Q: The target is outer membrane protein assembly factor BamD, from Nitrospirota.

Target sequence, possibly a single domain: MFSLCLFLLLFGCGNPEAKSKELYGTAQFEEQQRNFKHARQLYEQIVKEYPNTETAKQAETRLRELEGK

Starting nanobody, numbered sequentially along the chain: QVQLVESGGGLVQPGGSLRLSCAASGSNFSSKLHGWYRQAPGKQRELVAHIFTSGKALYADSVKGRFTISRDNAKNTVYLQMNSLKPEDTAVYYCNEVDVDNVGPGPRGQLGSGSWGQGTQVTVSS

Modelled complex:
Amino acid sequence: MFSLCLFLLLFGCGNPEAKSKELYGTAQFEEQQRNFKHARQLYEQIVKEYPNTETAKQAETRLRELEGK
Amino acid sequence: QVQLVESGGGLVQPGGSLRLSCAASGSNFSSKLHGWYRQAPGKQRELVAHIFTSGKALYADSVKGRFTISRDNAKNTVYLQMNSLKPEDTAVYYCNEVDVDNVGPGPRGQLGSGSWGQGTQVTVSS
């Protein structure tokens, strides 16, 4: 008997890499609309909520690239 | 090779409606991201709507409330329902497909970087 509840207790339900990619793509959408404040907020959300993903590292880099925009 | 074929464009009066279709012939349709872009003469191609694998849809401010993007995974088809059309909506509309795994920095990771269809003309005119 496998413990699906154990994942809920420790990591929550879902695929963090897929969810972080969706947020990253959403931030790219906002950048293409020139909504840079909202795009930065989405990249910050990735770093906060999905810190152990490659996407979070990419979001941190993008945040630095957007400084002064 | 992925092929994307748009259809459903045409001439319509202001206030009218059109439904665009984009039939995809590649594999793993349900794991791809799809978007509709448009390009008016003399202008840059712009993002109109995008749909993620989760079903989440995003819209440019200029079309929000009038356009709806949707997918039918059984038919490998993406749709754009366009209501309350205005002359400013006149453009060639393109379907785009991006692998979700490619989303990230660099040119290959951008929305709009993947495969494109040939486009379908939408003309809104009296």

A: Nothing here is measured: every structure and every effect on binding is a model's prediction.

Q: What does T53I+L58M do in the binder's CDR2?

A: It is expected to enhance affinity. T53 has no steady contact, whereas I53 makes a backbone hydrogen bond to the target's E22. M58 keeps leucine's contacts with target T26 and F29 and adds E30, plausibly because methionine is longer and more flexible. Neither swap can take sole credit, and both enter the parent sequence, the best design so far.

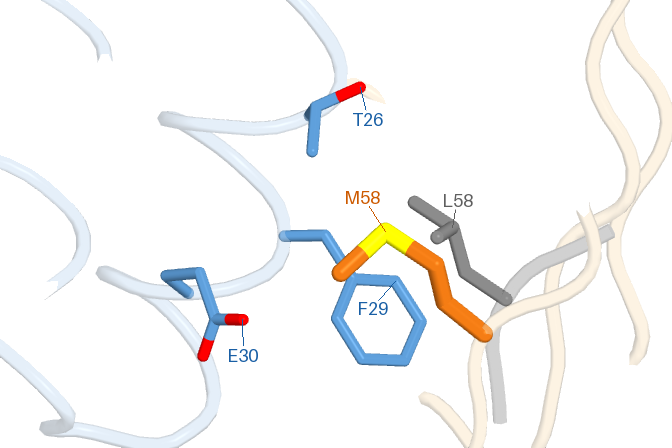
L58M beside target T26, F29 and E30, with the old side chain gray, the new one orange and target residues blue. Each close-up shows one of several predicted models, with close polar atoms joined by dashes; the description keeps to bonds found in a majority of the models.

Q: How does L111N fare in CDR3?

A: Predicted affinity falls sharply. Leucine lies against the target's G25, Q28 and F29, while its backbone hydrogen-bonds to Q28 and Q32. With asparagine, the model cannot place the binder reliably. A small polar amide probably covers this patch poorly.

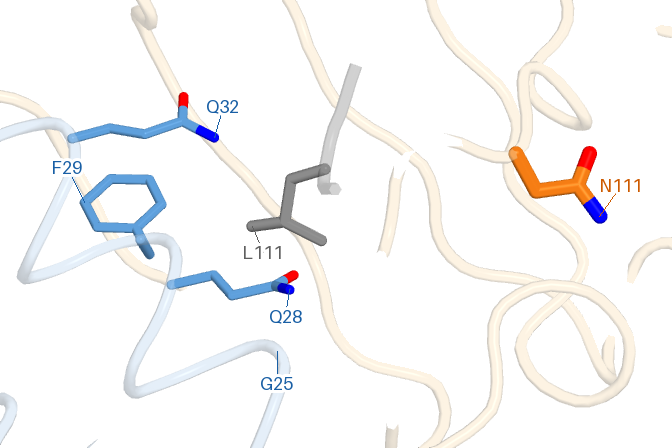
L111N, overlaid on the parent's pose, with target G25, Q28, F29 and Q32.

Q: And L111F?

A: This is expected to reduce affinity greatly, and no trustworthy complex emerges. Phenylalanine is hydrophobic like leucine, so shape apparently matters too. Its rigid ring may not fit beside the target's F29.

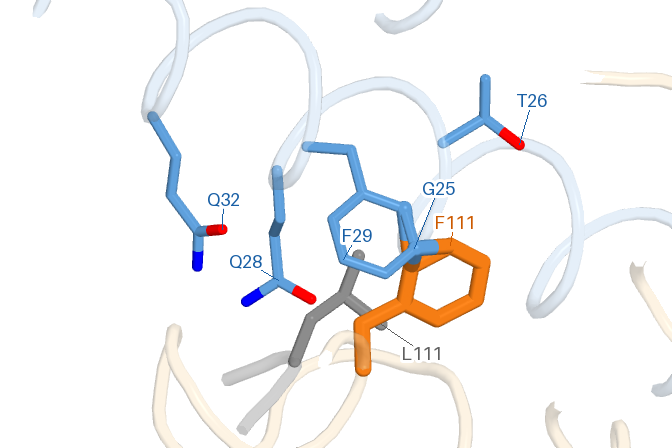
L111F with target G25, Q28, F29 and Q32.

Q: What about V103F, also in CDR3?

A: Predicted affinity drops steeply. Valine touches target K21 and Y24 and makes a backbone hydrogen bond to K21. Phenylalanine gives up K21, lies against Y24 and G25, and bonds through its backbone to target Q58. Binder V100, G104 and P105 gain contacts, but F52 loses target T26, and I53 and S54 lose their backbone bonds to target E22. The ring seems to shift the binder at CDR2's expense.

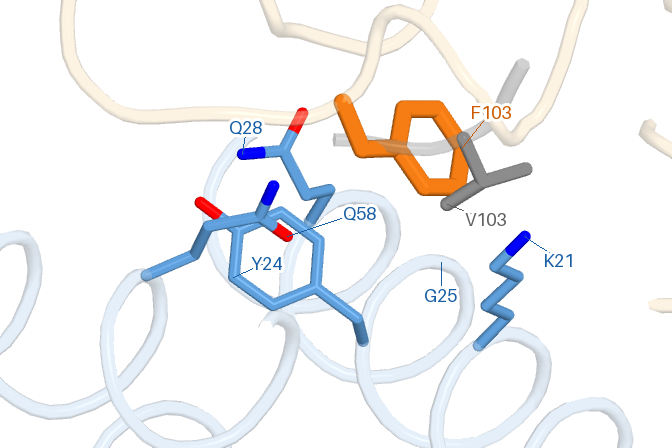
V103F with target K21, Y24, G25, Q28 and Q58.

Q: What happens with V103I?

A: Predicted affinity rises, and the swap joins the parent sequence. Isoleucine keeps the backbone bond to target K21 and the contact with Y24, while binder V100 takes over the packing against K21. A slightly larger side chain with valine's branching probably fills the space without disturbing CDR2.

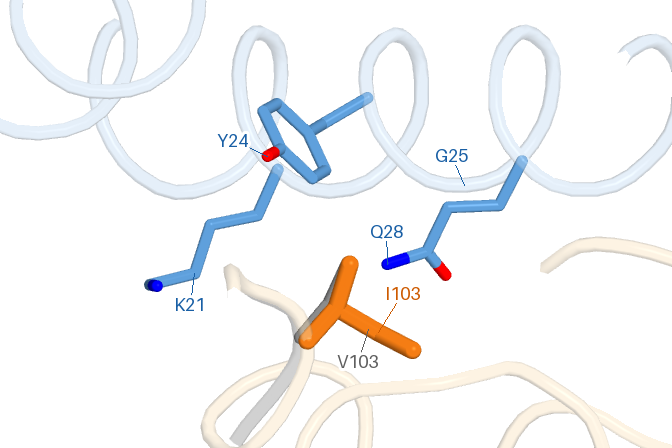
V103I with target K21, Y24, G25 and Q28.

Q: And G104F, next door?

A: A large loss of affinity is expected. The glycine backbone hydrogen-bonds to target Q28, but with phenylalanine the binder's placement is uncertain. Glycine takes little room and allows unusual backbone angles, and the loop may depend on either property.

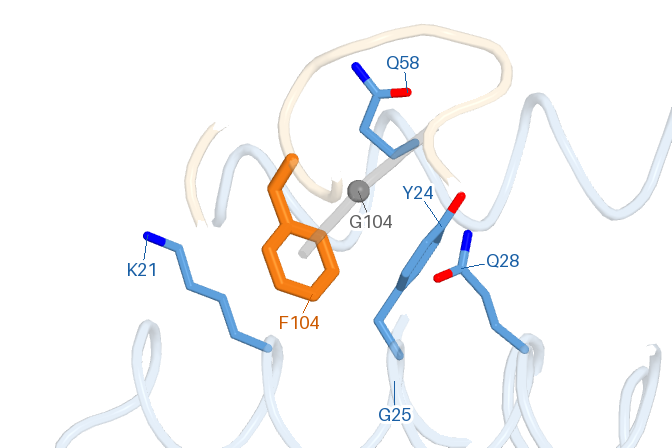
G104F with target Y24, Q28 and Q58.

Q: Back in CDR2, what does F52L do?

A: It is expected to reduce affinity markedly. Phenylalanine spans target E22, G25 and T26, whereas leucine reaches only E22, and binder M58 also loses target E30. With no side chain, G25 leaves a flat stretch of helix that a ring probably covers better.

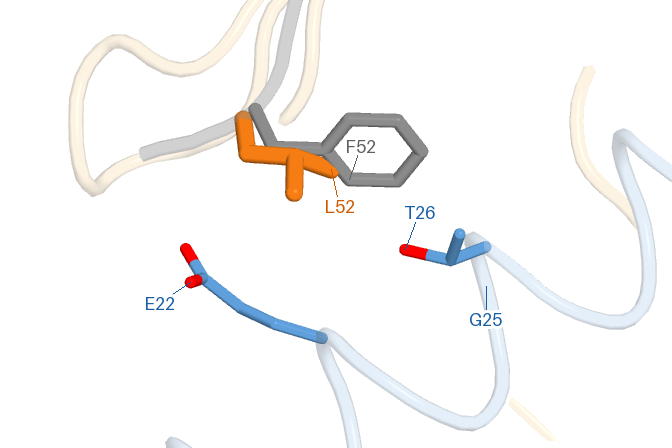
F52L with target E22, G25 and T26.

Q: How about F52Y+G104P?

A: Predicted affinity falls a long way, and the model finds no dependable arrangement. Tyrosine adds a hydroxyl to the ring facing target G25, while proline restricts the backbone that bonds to target Q28. Either could be responsible.

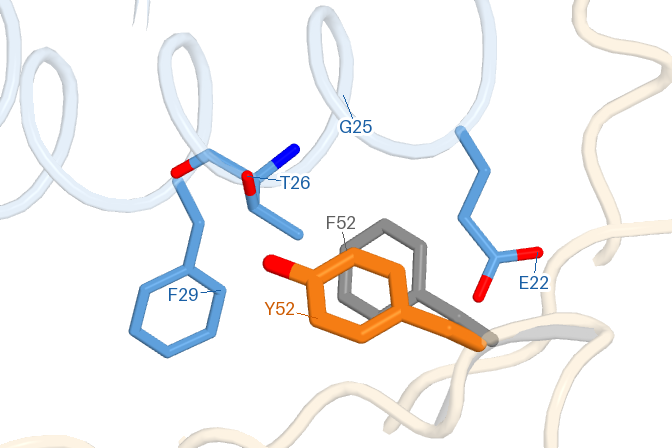
F52Y, overlaid on the parent's pose, with target E22, G25 and T26.

Q: What does G104T do by itself?

A: It is expected to reduce affinity sharply, again leaving the binding geometry unresolved. Threonine is much smaller than phenylalanine, which suggests that even a modest side chain upsets the loop near target Q28.

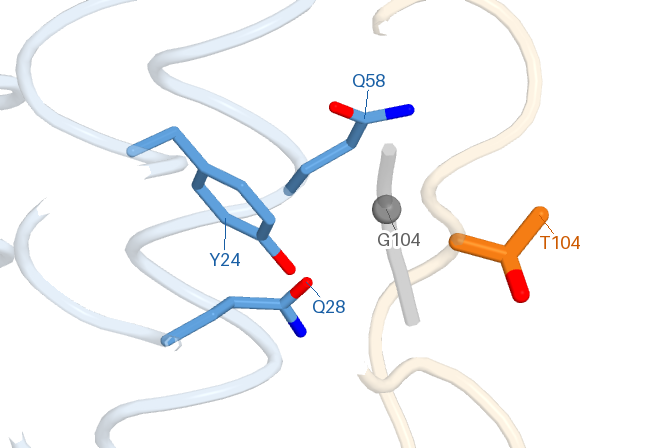
G104T with target Y24, Q28 and Q58.

Q: What comes of M58L+Q110F, spanning CDR2 and CDR3?

A: Predicted affinity is much lower. Binder Q110 only grazes target Q28 and Q32, whereas F110 lies against Y24, G25 and Q28, and binder I103 gains packing on target K21. However, L58 loses target E30, F52 loses T26, and I53 and S54 lose their backbone bonds to E22. As with V103F, new CDR3 contacts come with CDR2 losses, though here the swaps cannot be separated.

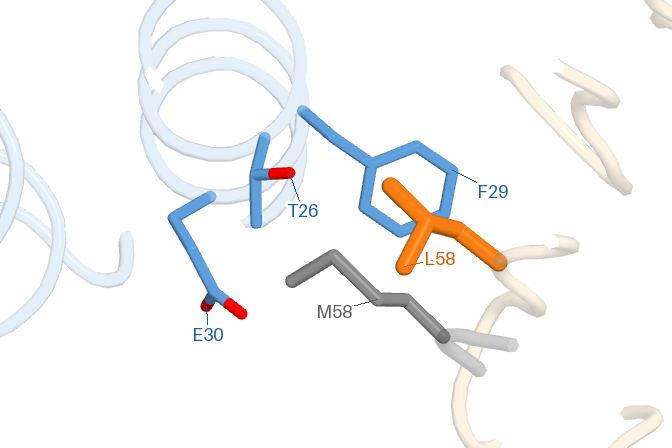
M58L with target T26, F29 and E30.

Q: What about L111Y?

A: Predicted affinity falls heavily, with no credible docking. Tyrosine echoes phenylalanine, supporting the idea that a ring does not suit leucine's place by target Q28 and F29.

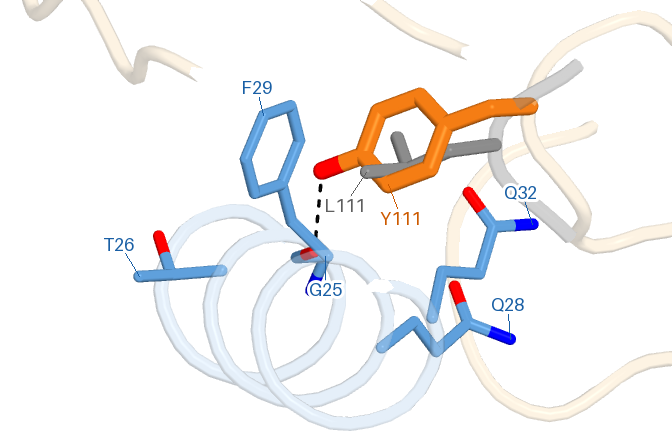
L111Y with target G25, Q28, F29 and Q32.

Q: And L111E?

A: This is expected to reduce affinity severely, and the model cannot settle on a complex. Burying a charge against the target's F29 would cost glutamate its surrounding water, a likely penalty.

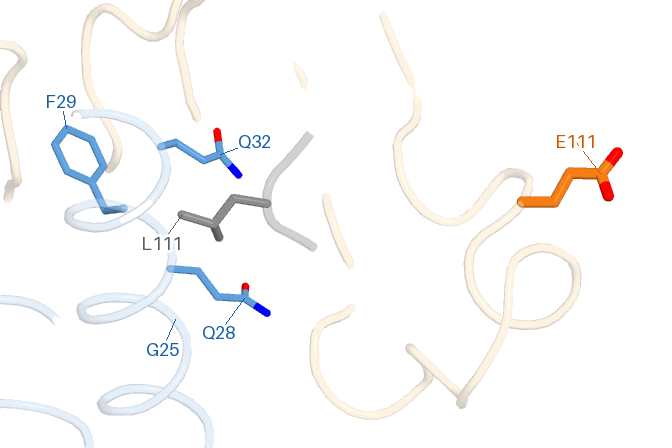
L111E, overlaid on the parent's pose, with target G25, Q28, F29 and Q32.

Q: How does L111I compare?

A: Predicted affinity falls, though less than with the other swaps here so far. Isoleucine keeps leucine's contacts and backbone bonds and adds packing on target Q32, so the contacts do not explain the loss. Branching nearer the backbone may fit less comfortably.

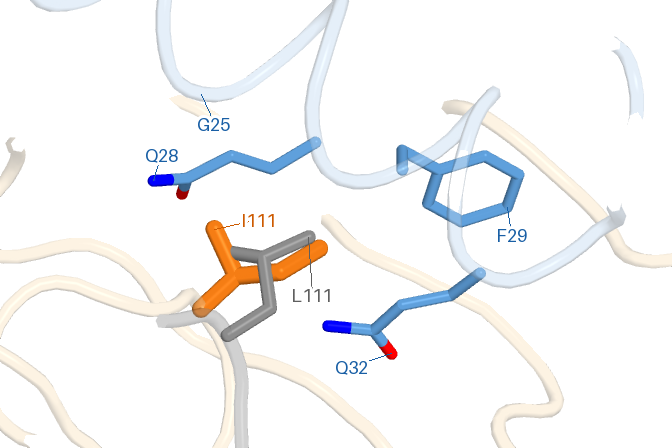
L111I with target G25, Q28, F29 and Q32.

Q: And the pair Q110F+L111I?

A: It is expected to reduce affinity greatly. F110 only brushes target Q28, and I111 keeps just its backbone bond to Q32, losing its packing and its bond to Q28. Since L111I alone preserves those contacts, Q110F appears to do additional harm in this setting.

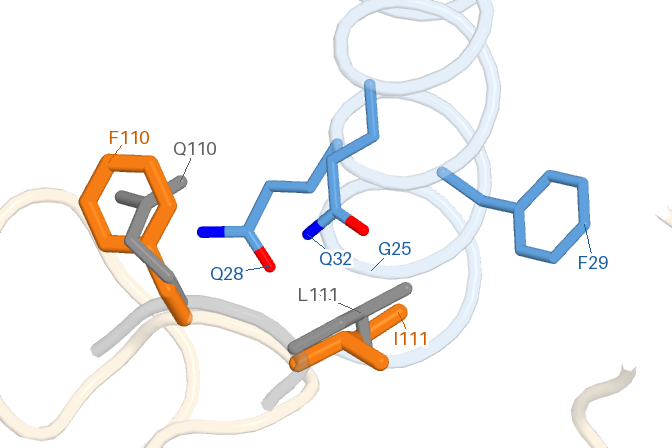
Q110F+L111I with target G25, Q28, F29 and Q32.

Q: What does I53T+L111D give?

A: Predicted affinity drops sharply, and the binder has no reliable position. Restoring threonine may cost the backbone bond to target E22, while aspartate puts a charge where leucine meets target F29. The result resembles L111E, but the swaps' shares are unknown.

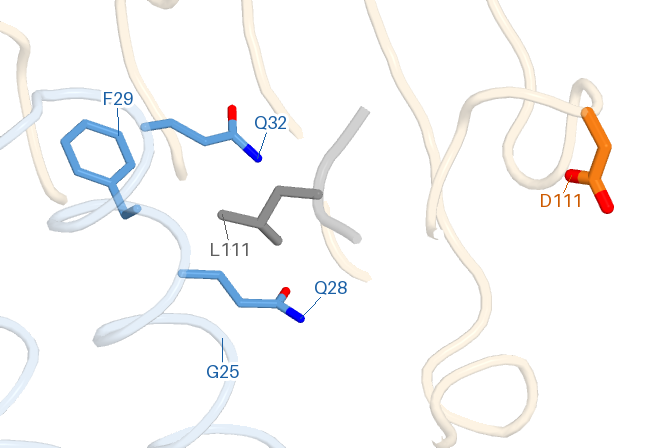
L111D, overlaid on the parent's pose, with target G25, Q28, F29 and Q32.

Q: What about N28I+L33I, in the binder's CDR1?

A: The pair is expected to enhance affinity and becomes part of the parent sequence. Neither position steadily touches the target before or after. Elsewhere, binder L47 loses its packing on target Q32, and L111 its packing on G25. The contacts do not account for the gain, which might reflect an indirect effect on loop shape.

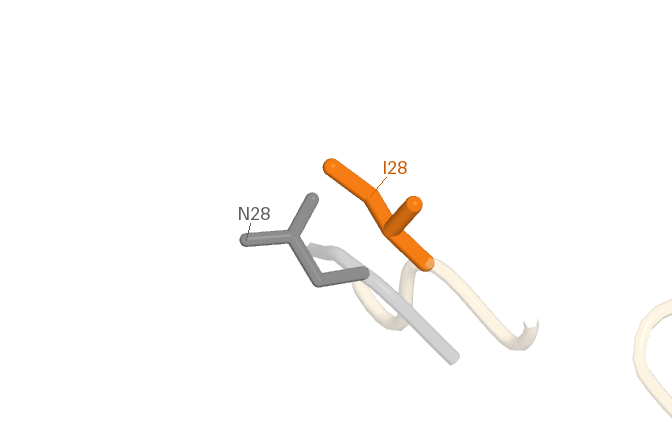
N28I, with no target residue close enough to draw.

Q: How does F52S+G104N fare?

A: Predicted affinity falls far, and no convincing complex forms in the model. Serine removes the ring covering target E22, G25 and T26, and asparagine replaces the glycine bonded to target Q28. Earlier single swaps show both positions to be sensitive, so either could suffice.

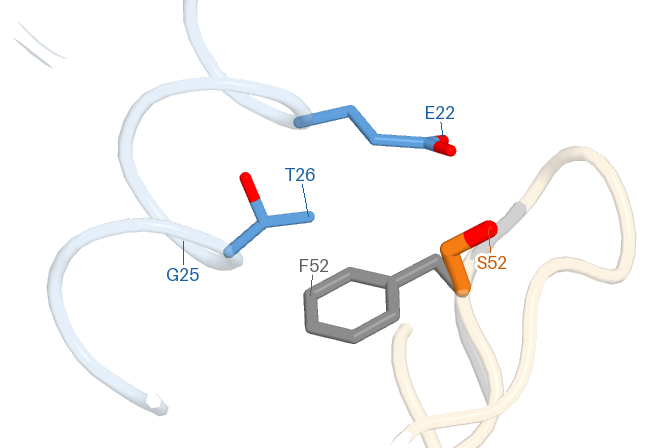
F52S, overlaid on the parent's pose, with target E22, G25 and T26.

Q: And I53L+L111A?

A: A steep fall in affinity is predicted, with the binder's placement in doubt. Alanine is probably too short to cover target Q28 and F29 as leucine does. A contribution from I53L, at the residue whose backbone bonds to target E22, cannot be excluded.

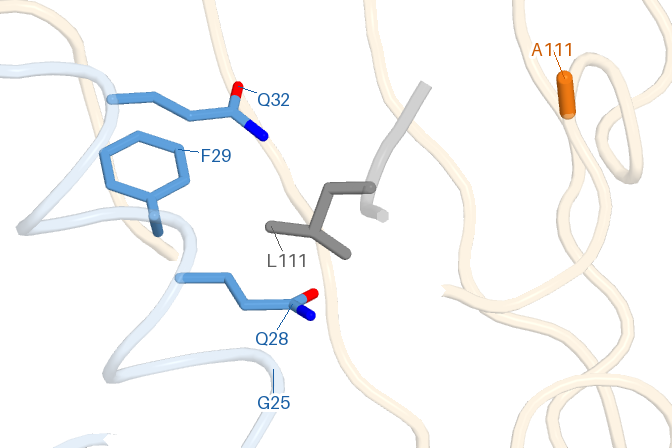
L111A, overlaid on the parent's pose, with target G25, Q28, F29 and Q32.

Q: Which design comes out best overall?

A: The one carrying N28I+L33I+T53I+L58M+V103I. Its predicted affinity is far above the starting design's, and its interface is modelled with confidence.

Final sequence: QVQLVESGGGLVQPGGSLRLSCAASGSIFSSKIHGWYRQAPGKQRELVAHIFISGKAMYADSVKGRFTISRDNAKNTVYLQMNSLKPEDTAVYYCNEVDVDNIGPGPRGQLGSGSWGQGTQVTVSS

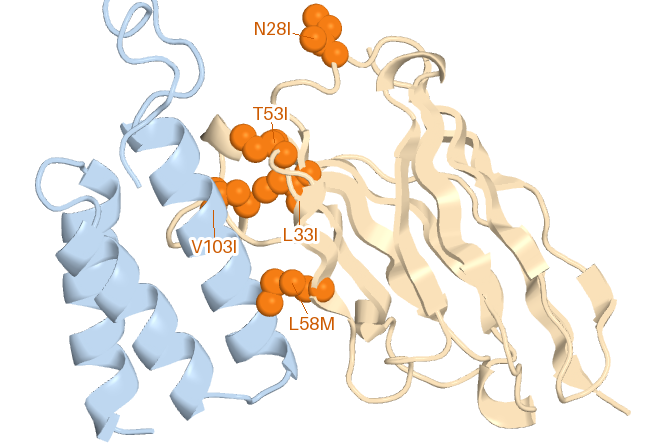
The whole final complex, with the target pale blue, the binder pale orange and side chains that differ from the start as orange spheres.

Q: What does this target want from a binder?

A: The predictions favor gripping the target helix from K21 to Q32 with both CDR2 and CDR3. In CDR2, they favor phenylalanine at 52 over target E22, G25 and T26, with binder I53 and S54 hydrogen-bonded to E22. Binder M58, favored together with I53, reaches target T26, F29 and E30, while binder L47 and H50 also meet F29.

In CDR3, they favor isoleucine at 103 against target K21 and Y24, glycine at 104, and leucine at 111 against target Q28 and F29. The backbones of binder G104, G109 and L111 hydrogen-bond to target Q28, so loop shape probably matters as much as side-chain chemistry. The CDR1 isoleucines are favored as a pair, for unclear reasons.

The predictions argue against shrinking binder F52, giving 104 a side chain, placing rings at 103 or 110, and replacing L111, especially with an aromatic, polar or charged residue. Extra CDR3 contacts bring no predicted benefit when CDR2 loosens its hold on the target's E22 and T26.